Researcher: The target is an ADP ribosyltransferase domain-containing protein from Methanimicrococcus sp. Hf6.

Target sequence: MHLDTAIQKSRIEEEIWIYRGVLDISWLNNSQIGGIFTEKAFGSFSIDISHAYQYTNLEKPIIFQIKLNSEMRALYIDKAENEILRPREITYRIVDKRIEKVKGINNEIEIFIIEEVWSD

Starting minibinder sequence: NRIAATVKRRARRLAATAEPDEEFTKAEVANQVGSPMKLVQEVLEKASKKKGGKPLNKKDLKKIAKDVVDVLDKEFGQ

Computed backbone of the complex, before any changes:
Amino acid sequence: MHLDTAIQKSRIEEEIWIYRGVLDISWLNNSQIGGIFTEKAFGSFSIDISHAYQYTNLEKPIIFQIKLNSEMRALYIDKAENEILRPREITYRIVDKRIEKVKGINNEIEIFIIEEVWSD
Amino acid sequence: NRIAATVKRRARRLAATAEPDEEFTKAEVANQVGSPMKLVQEVLEKASKKKGGKPLNKKDLKKIAKDVVDVLDKEFGQ
Repeated sequence: MHLDTAIQKSRIEEEIWIYRGVLDISWLNNSQIGGIFTEKAFGSFSIDISHAYQYTNLEKPIIFQIKLNSEMRALYIDKAENEILRPREITYRIVDKRIEKVKGINNEIEIFIIEEVWSD
Repeated sequence: NRIAATVKRRARRLAATAEPDEEFTKAEVANQVGSPMKLVQEVLEKASKKKGGKPLNKKDLKKIAKDVVDVLDKEFGQ
């Protein structure tokens, strides 16, 4: 409603990486590279990977990472979380995976690198 | 607590913005609310069990949001 309109009027000028921590990937039909999924609701991401990490299963952390560019609609809505909202009904593709090791954190983070799939 | 505030906001936002005819699985709701806290996971499990595992609609999401706020306010509120 009002939020849909606000997001569609918004873009972020610079290319940045944004991150989303997830509890698990059981909701994905295909979690392998090449897998496609659609987020029905507004996608909530953070510019700060450490904030995204806090919303994972901390014993087995999983984070989705996407590079945001100026052609993608996104609204910066909360400075305390560095939160970026993306439009509802966006389809993503998993294009790569990597393991992130963070000094001072014993658990490795599994990063899913995703890209937006444009519907043409 | 910053995490609690964010989880409450996410739950409320999902409930407020869901279309009347949209349905969500428990797993989809858990992903949107995004809380590792057992208190919140228990709210979601109870809601799903009450529905017999059927998808959750906007009315269910509004109840979940209220319950999430209540349990977090009780746990972290003064």

All structures and binding outcomes here are computed, and none has experimental support.

Could Asn31→Arg, in the binder's second helix, weaken the interaction with the target?

Modeller: Unlikely; it is predicted to strengthen it, and this candidate becomes the working design. Asn31 only rests against the target's Trp27. Arginine keeps that contact and adds a salt bridge to target Glu39 and a backbone hydrogen bond with target Arg20. These probably outweigh the nearby positive charge of Arg20. Elsewhere, binder Arg10 gains a salt bridge to target Glu83.

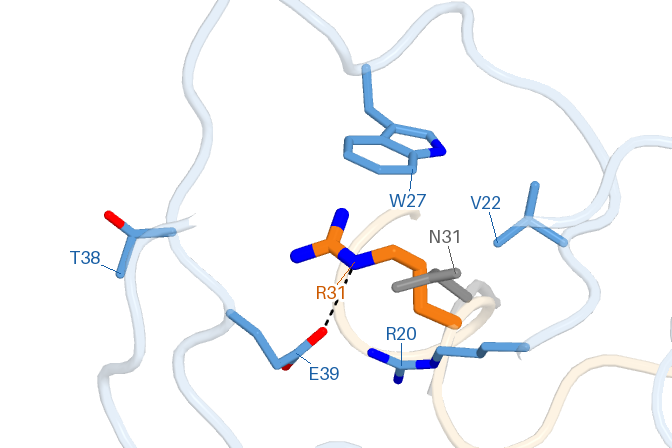
Asn31→Arg near target Arg20, Trp27 and Glu39, with the old side chain gray, the new one orange and target residues blue. Dashes in these pictures mark polar contacts in a single prediction; the text goes by what most predictions agree on, which may be fewer bonds.

Researcher: Can Ile3→Leu, in the first helix, out-bind the working design?

Modeller: No, it is predicted to fall short. Isoleucine lies against both Gln54 and Tyr55 on a target helix, while leucine reaches only Tyr55. The two are equally large, so the position of the branch probably matters.

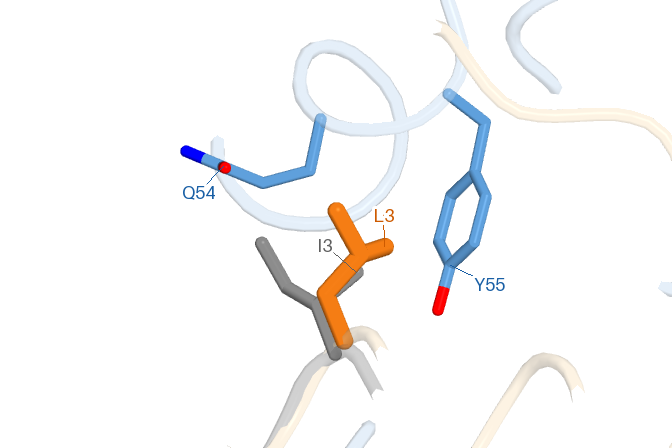
Ile3→Leu with target Gln54 and Tyr55.

Researcher: Is Glu28→Asp, in the second helix, expected to enhance or reduce affinity?

Modeller: It is expected to enhance it, and joins Arg31 in the working design. The shorter side chain sits against target Lys40 but gives up the salt bridge to it. Binder Glu22 pairs with that lysine instead, and binder Gln41 meets target Leu23. The benefit may come from this rearrangement.

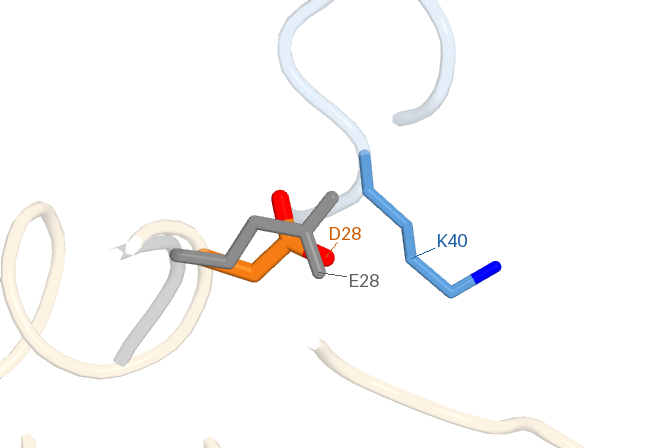
Glu28→Asp with target Lys40.

Researcher: Does Arg2→Asn, at the start of the first helix, strengthen binding?

Modeller: No, predicted binding gets weaker. Arg2 hydrogen-bonds to target Gln54, touches Ala80 and forms a salt bridge with Glu81. Short, neutral asparagine only grazes Glu81.

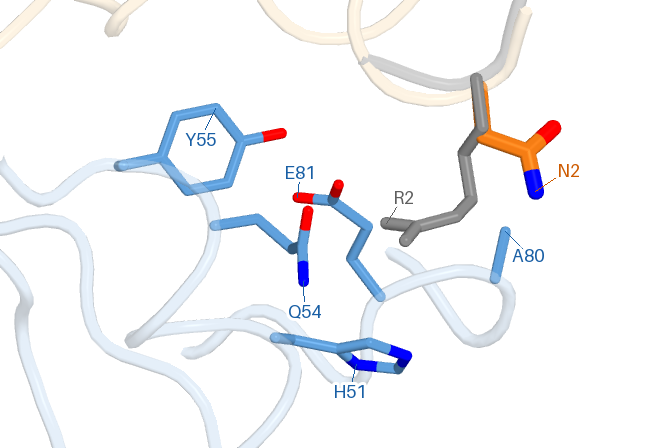
Arg2→Asn with target Gln54, Ala80 and Glu81.

Researcher: Describe how Gln32→His, in the second helix, binds compared with the working design.

Modeller: It binds much more weakly in the prediction. Histidine keeps glutamine's contact with target Ala41 and its hydrogen bond to the Phe42 backbone, but loses the hydrogen bond to Glu39. A rigid ring may fit this site less well than a flexible amide.

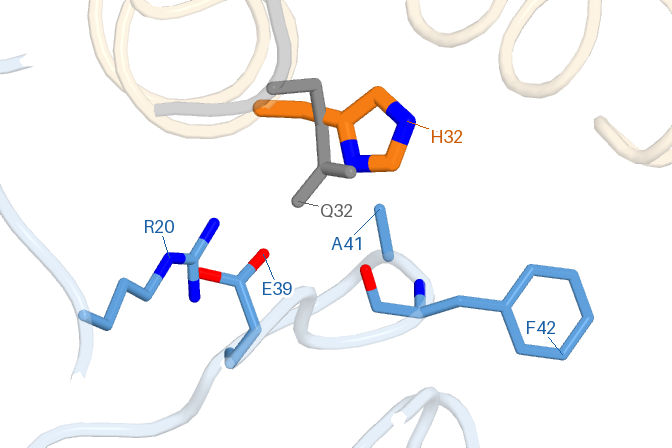
Gln32→His with target Glu39, Ala41 and Phe42.

Researcher: Does Asn1→His, at the binder's N-terminus, lose or gain affinity?

Modeller: Neither is predicted, so Asn1 stays. Neither side chain makes lasting contact with the target.

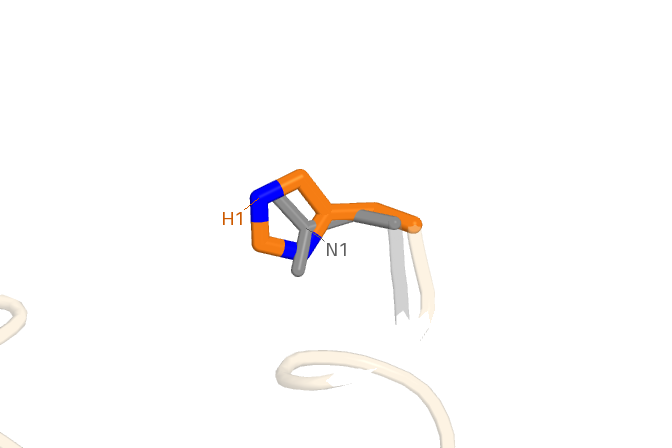
Asn1→His, with no target residue near enough to draw.

Researcher: Could Gln41→Ile, in the third helix, weaken the interaction?

Modeller: Unlikely; predicted binding stays similar, and Gln41 is kept. Glutamine touches target Leu23, whereas isoleucine finds no stable partner. That contact seems to contribute little.

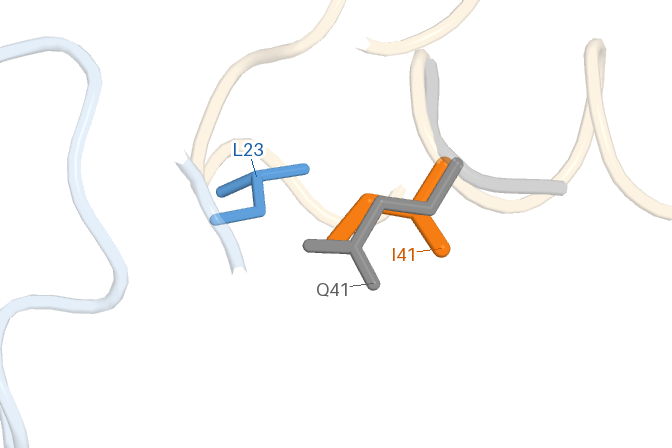
Gln41→Ile with target Leu23.

Researcher: Can Leu14→Tyr, in the first helix, out-bind the working design?

Modeller: No, it falls far short in the prediction. Leucine just brushes target Ala41, and tyrosine makes fuller contact. However, binder Arg10 loses its salt bridge to target Glu83, and binder Phe24 leaves target Lys40. The bulky ring may disturb its neighbours.

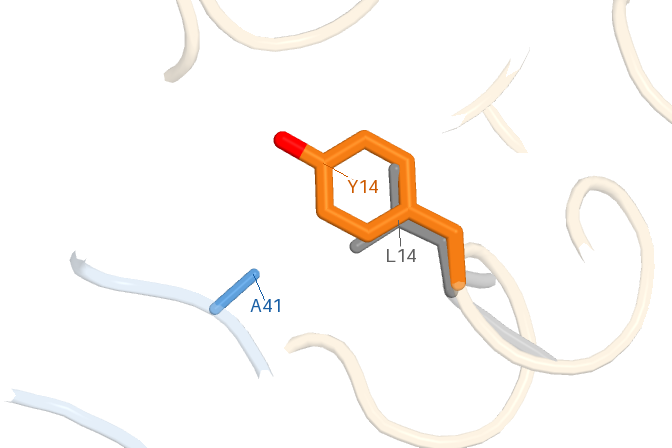
Leu14→Tyr with target Ala41.

Researcher: Is Arg31→Lys expected to enhance or reduce affinity?

Modeller: It is expected to reduce it sharply. Lysine preserves the backbone hydrogen bond with target Arg20 and the Trp27 contact, but not the Glu39 salt bridge. Positive charge alone appears insufficient; arginine's longer reach and broad guanidinium group probably matter.

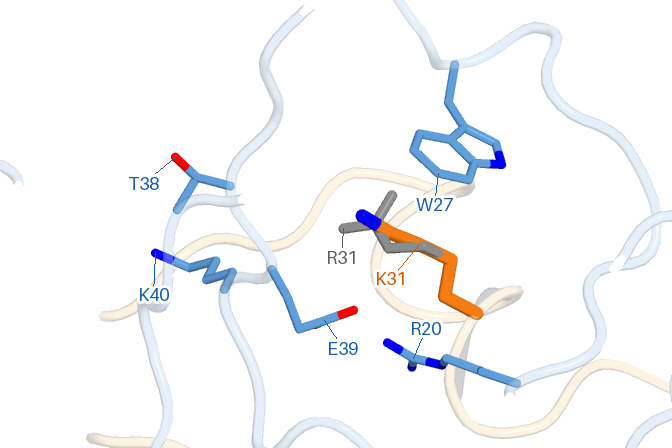
Arg31→Lys with target Arg20, Trp27 and Glu39.

Researcher: Does Arg31→Tyr strengthen binding?

Modeller: No, predicted binding gets much weaker. Tyrosine keeps the backbone hydrogen bond and spreads across target Arg20, Val22, Trp27 and Glu39, but cannot form a salt bridge. Binder Arg10 and Glu22 also lose their bridges to target Glu83 and Lys40. The wider contact apparently cannot replace charge pairing.

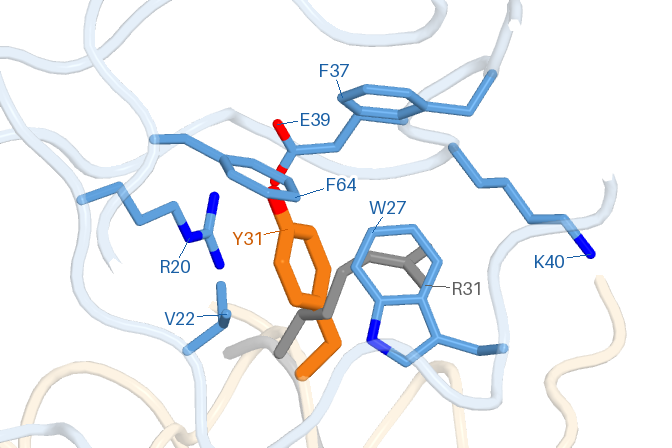
Arg31→Tyr with target Arg20, Val22, Trp27 and Glu39.

Researcher: Describe how Arg31→Pro binds compared with the working design.

Modeller: It is predicted to bind far more weakly, and no reliable placement on the target emerges. Proline cannot pair with target Glu39 as arginine does, and lacking a backbone NH, it may also distort the second helix.

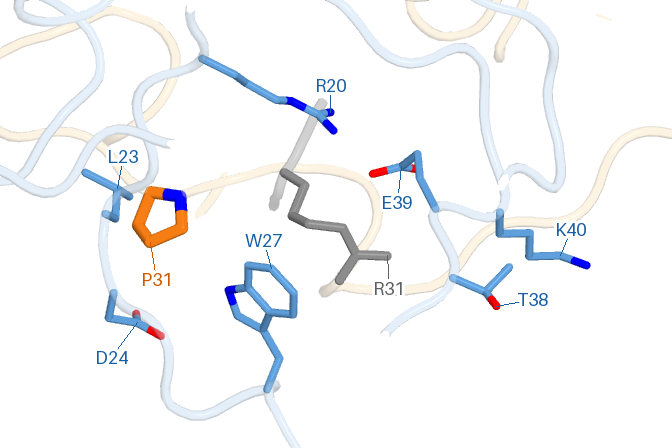
Arg31→Pro, overlaid on the working design's pose, with target Arg20, Trp27 and Glu39.

Researcher: Does Arg31→Gln lose or gain affinity?

Modeller: It loses a great deal of predicted affinity. Like lysine, glutamine retains the interactions with target Arg20 and Trp27 without bridging to Glu39. That missing salt bridge is the likeliest common cause at this position.

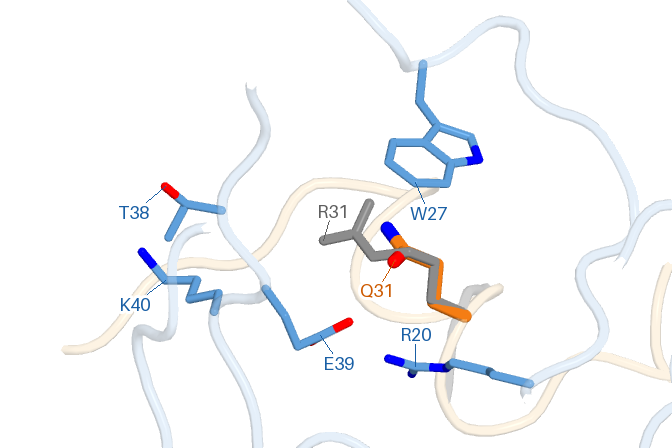
Arg31→Gln with target Arg20, Trp27 and Glu39.

Researcher: Could Glu22→Arg, in the loop after the first helix, weaken the interaction?

Modeller: Unlikely; it is predicted to stay similar, so Glu22 remains. Glutamate pairs with target Lys40 and Arg88 but lies near the negative Glu89. Arginine pairs with Glu89 but lies near the positive Arg88, while binder Asp28 takes over the bridge to Lys40. On this mixed surface, the exchanges seem to cancel.

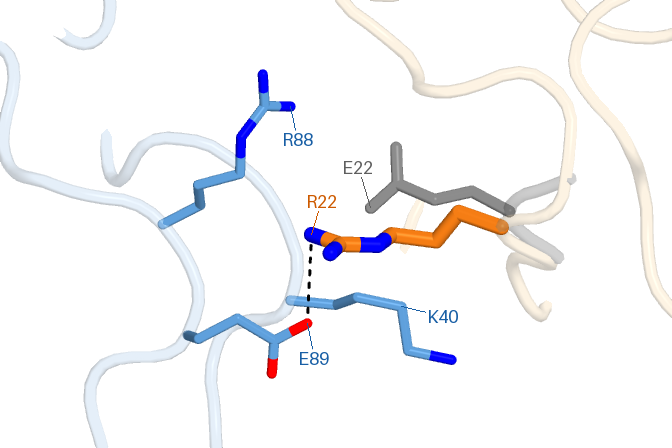
Glu22→Arg with target Lys40, Arg88 and Glu89.

Researcher: Can Thr17→Arg, at the end of the first helix, out-bind the working design?

Modeller: No, it is predicted to fall far short. Threonine nestles against target Phe42 and makes a backbone hydrogen bond with Arg88. Arginine keeps Phe42 and reaches target Leu3 and Glu83, but that hydrogen bond goes and the binder shifts. Binder Arg2 loses target Glu81, and binder Ile3 leaves target Gln54 and Tyr55. The new salt bridge to Glu83 seems to come at the cost of the helix's seating.

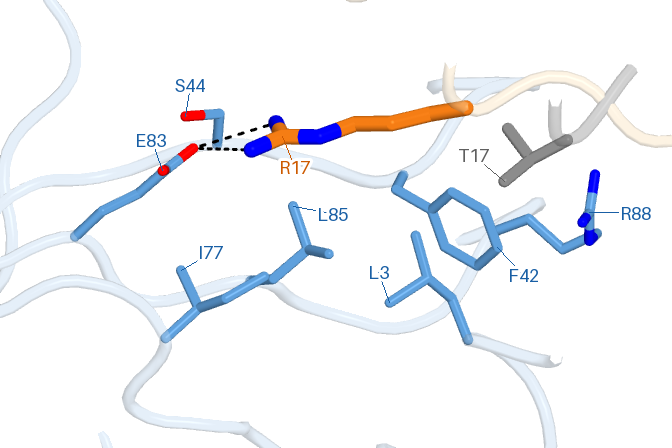
Thr17→Arg with target Leu3, Phe42, Glu83 and Arg88.

Researcher: Is Arg2→Ser expected to enhance or reduce affinity?

Modeller: It is expected to reduce it. Serine only skims target Tyr55 and Glu81, giving up the Gln54 hydrogen bond, the Ala80 contact and the Glu81 salt bridge. As with asparagine, the loss of length and charge is the likely reason.

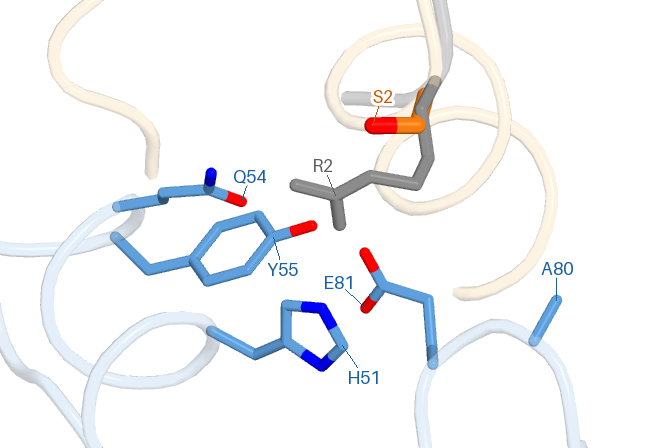
Arg2→Ser with target Gln54, Tyr55, Ala80 and Glu81.

Researcher: Does Gln32→Arg strengthen binding?

Modeller: No, predicted binding gets far weaker. The binder has no dependable modelled position, so contacts cannot explain the result. Together with histidine, it suggests that glutamine's place beside target Glu39, Ala41 and Phe42 poorly tolerates bulkier groups.

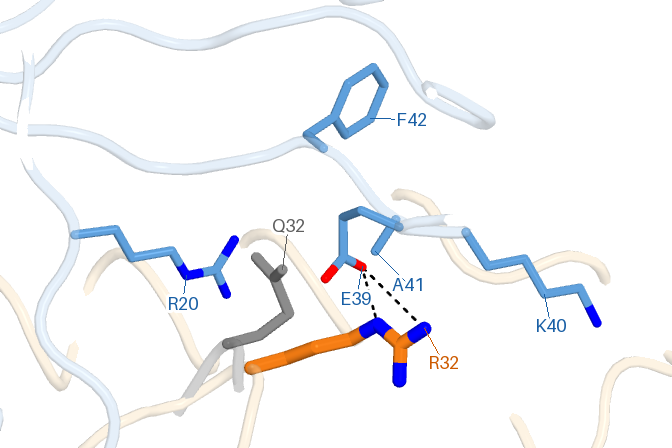
Gln32→Arg with target Glu39, Ala41 and Phe42.

Researcher: Describe how Glu19→His, just past the first helix, binds compared with the working design.

Modeller: It is predicted to bind more tightly, and is carried forward with Arg31 and Asp28. In the preceding working design, Glu19 sits near target Asp4, another negative charge. Histidine removes that repulsion and leans against target Arg88. This probably outweighs the loss of the salt bridge between binder Glu22 and target Lys40.

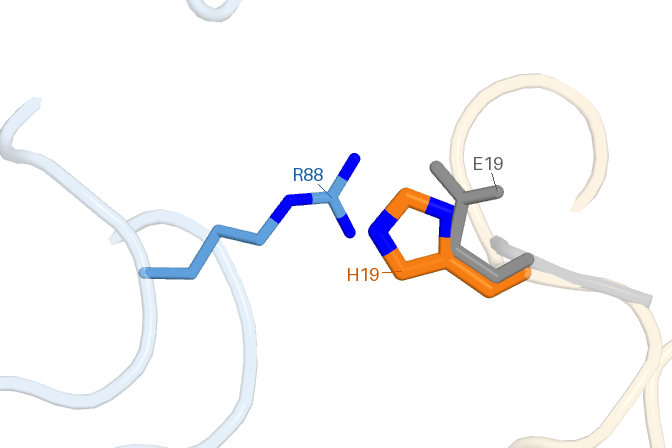
Glu19→His with target Arg88.

Researcher: With His19 in place, does Ile3→Leu lose or gain affinity?

Modeller: It again loses predicted affinity. Leucine keeps target Tyr55 but misses Gln54, and this time binder Arg2 also loses its hydrogen bond to Gln54. Isoleucine's shape seems to suit this spot in both backgrounds.

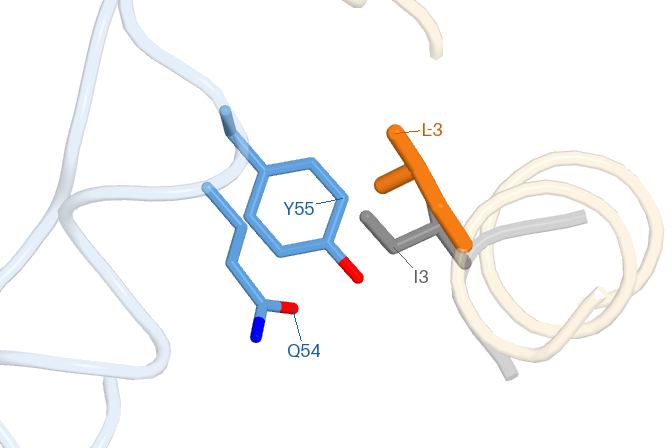
Ile3→Leu with target Gln54 and Tyr55.

Researcher: Could Asn1→His weaken the interaction in this working design?

Modeller: Unlikely; predicted binding again stays similar, and Asn1 is kept. The position still has no persistent partner on the target.

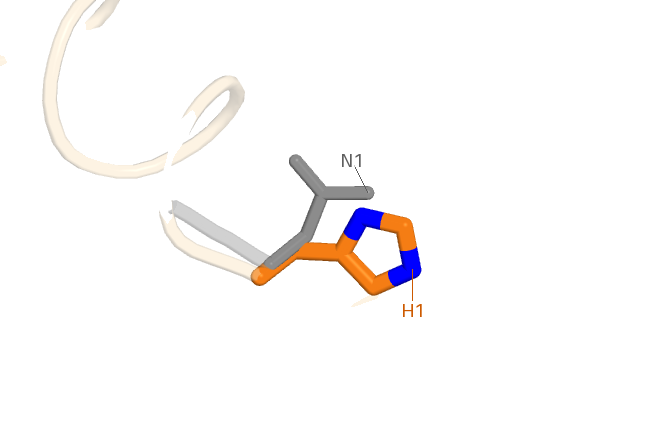
Asn1→His, with no target residue within drawing range.

Researcher: Which design is best overall?

Modeller: The one combining Asn31→Arg, Glu28→Asp and Glu19→His. It is predicted to bind far better than the starting design, with a confidently modelled interface.

Final sequence: NRIAATVKRRARRLAATAHPDEEFTKADVARQVGSPMKLVQEVLEKASKKKGGKPLNKKDLKKIAKDVVDVLDKEFGQ

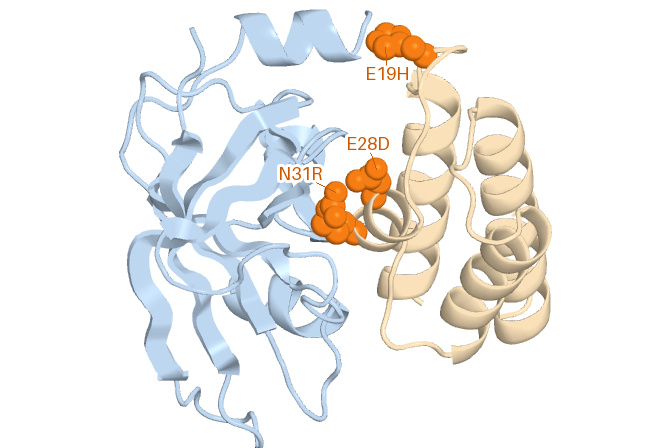
The final complex, with the target pale blue, the binder pale orange and side chains that differ from the start as orange spheres.

Researcher: What does this target want from a binder?

Modeller: The predictions favor a first helix that presents arginines to the target's acidic residues. Binder Arg2 pairs with Glu81, and short neutral replacements do worse. Binder Arg9, Arg10 and Arg13 pair with Glu83, and Arg9 also with Asp78, though no substitution tests those three. The same helix favors branched Ile3 against target Gln54 and Tyr55, and compact Thr17 against target Phe42.

On the second helix, the predictions strongly favor Arg31, which spans target Trp27 and Glu39, and Gln32, which hydrogen-bonds to the target's Phe42 backbone. They also prefer the shorter Asp28 beside target Lys40 and, in the loop, His19 beside target Arg88. Binder positions 1, 22 and 41 tolerate the substitutions tried.

The changes to avoid are replacing Arg31, even with lysine, adding bulk at binder positions 14, 17 or 32, and placing a negative charge near target Asp4. An extra contact is not favored when it displaces those already holding the binder in place.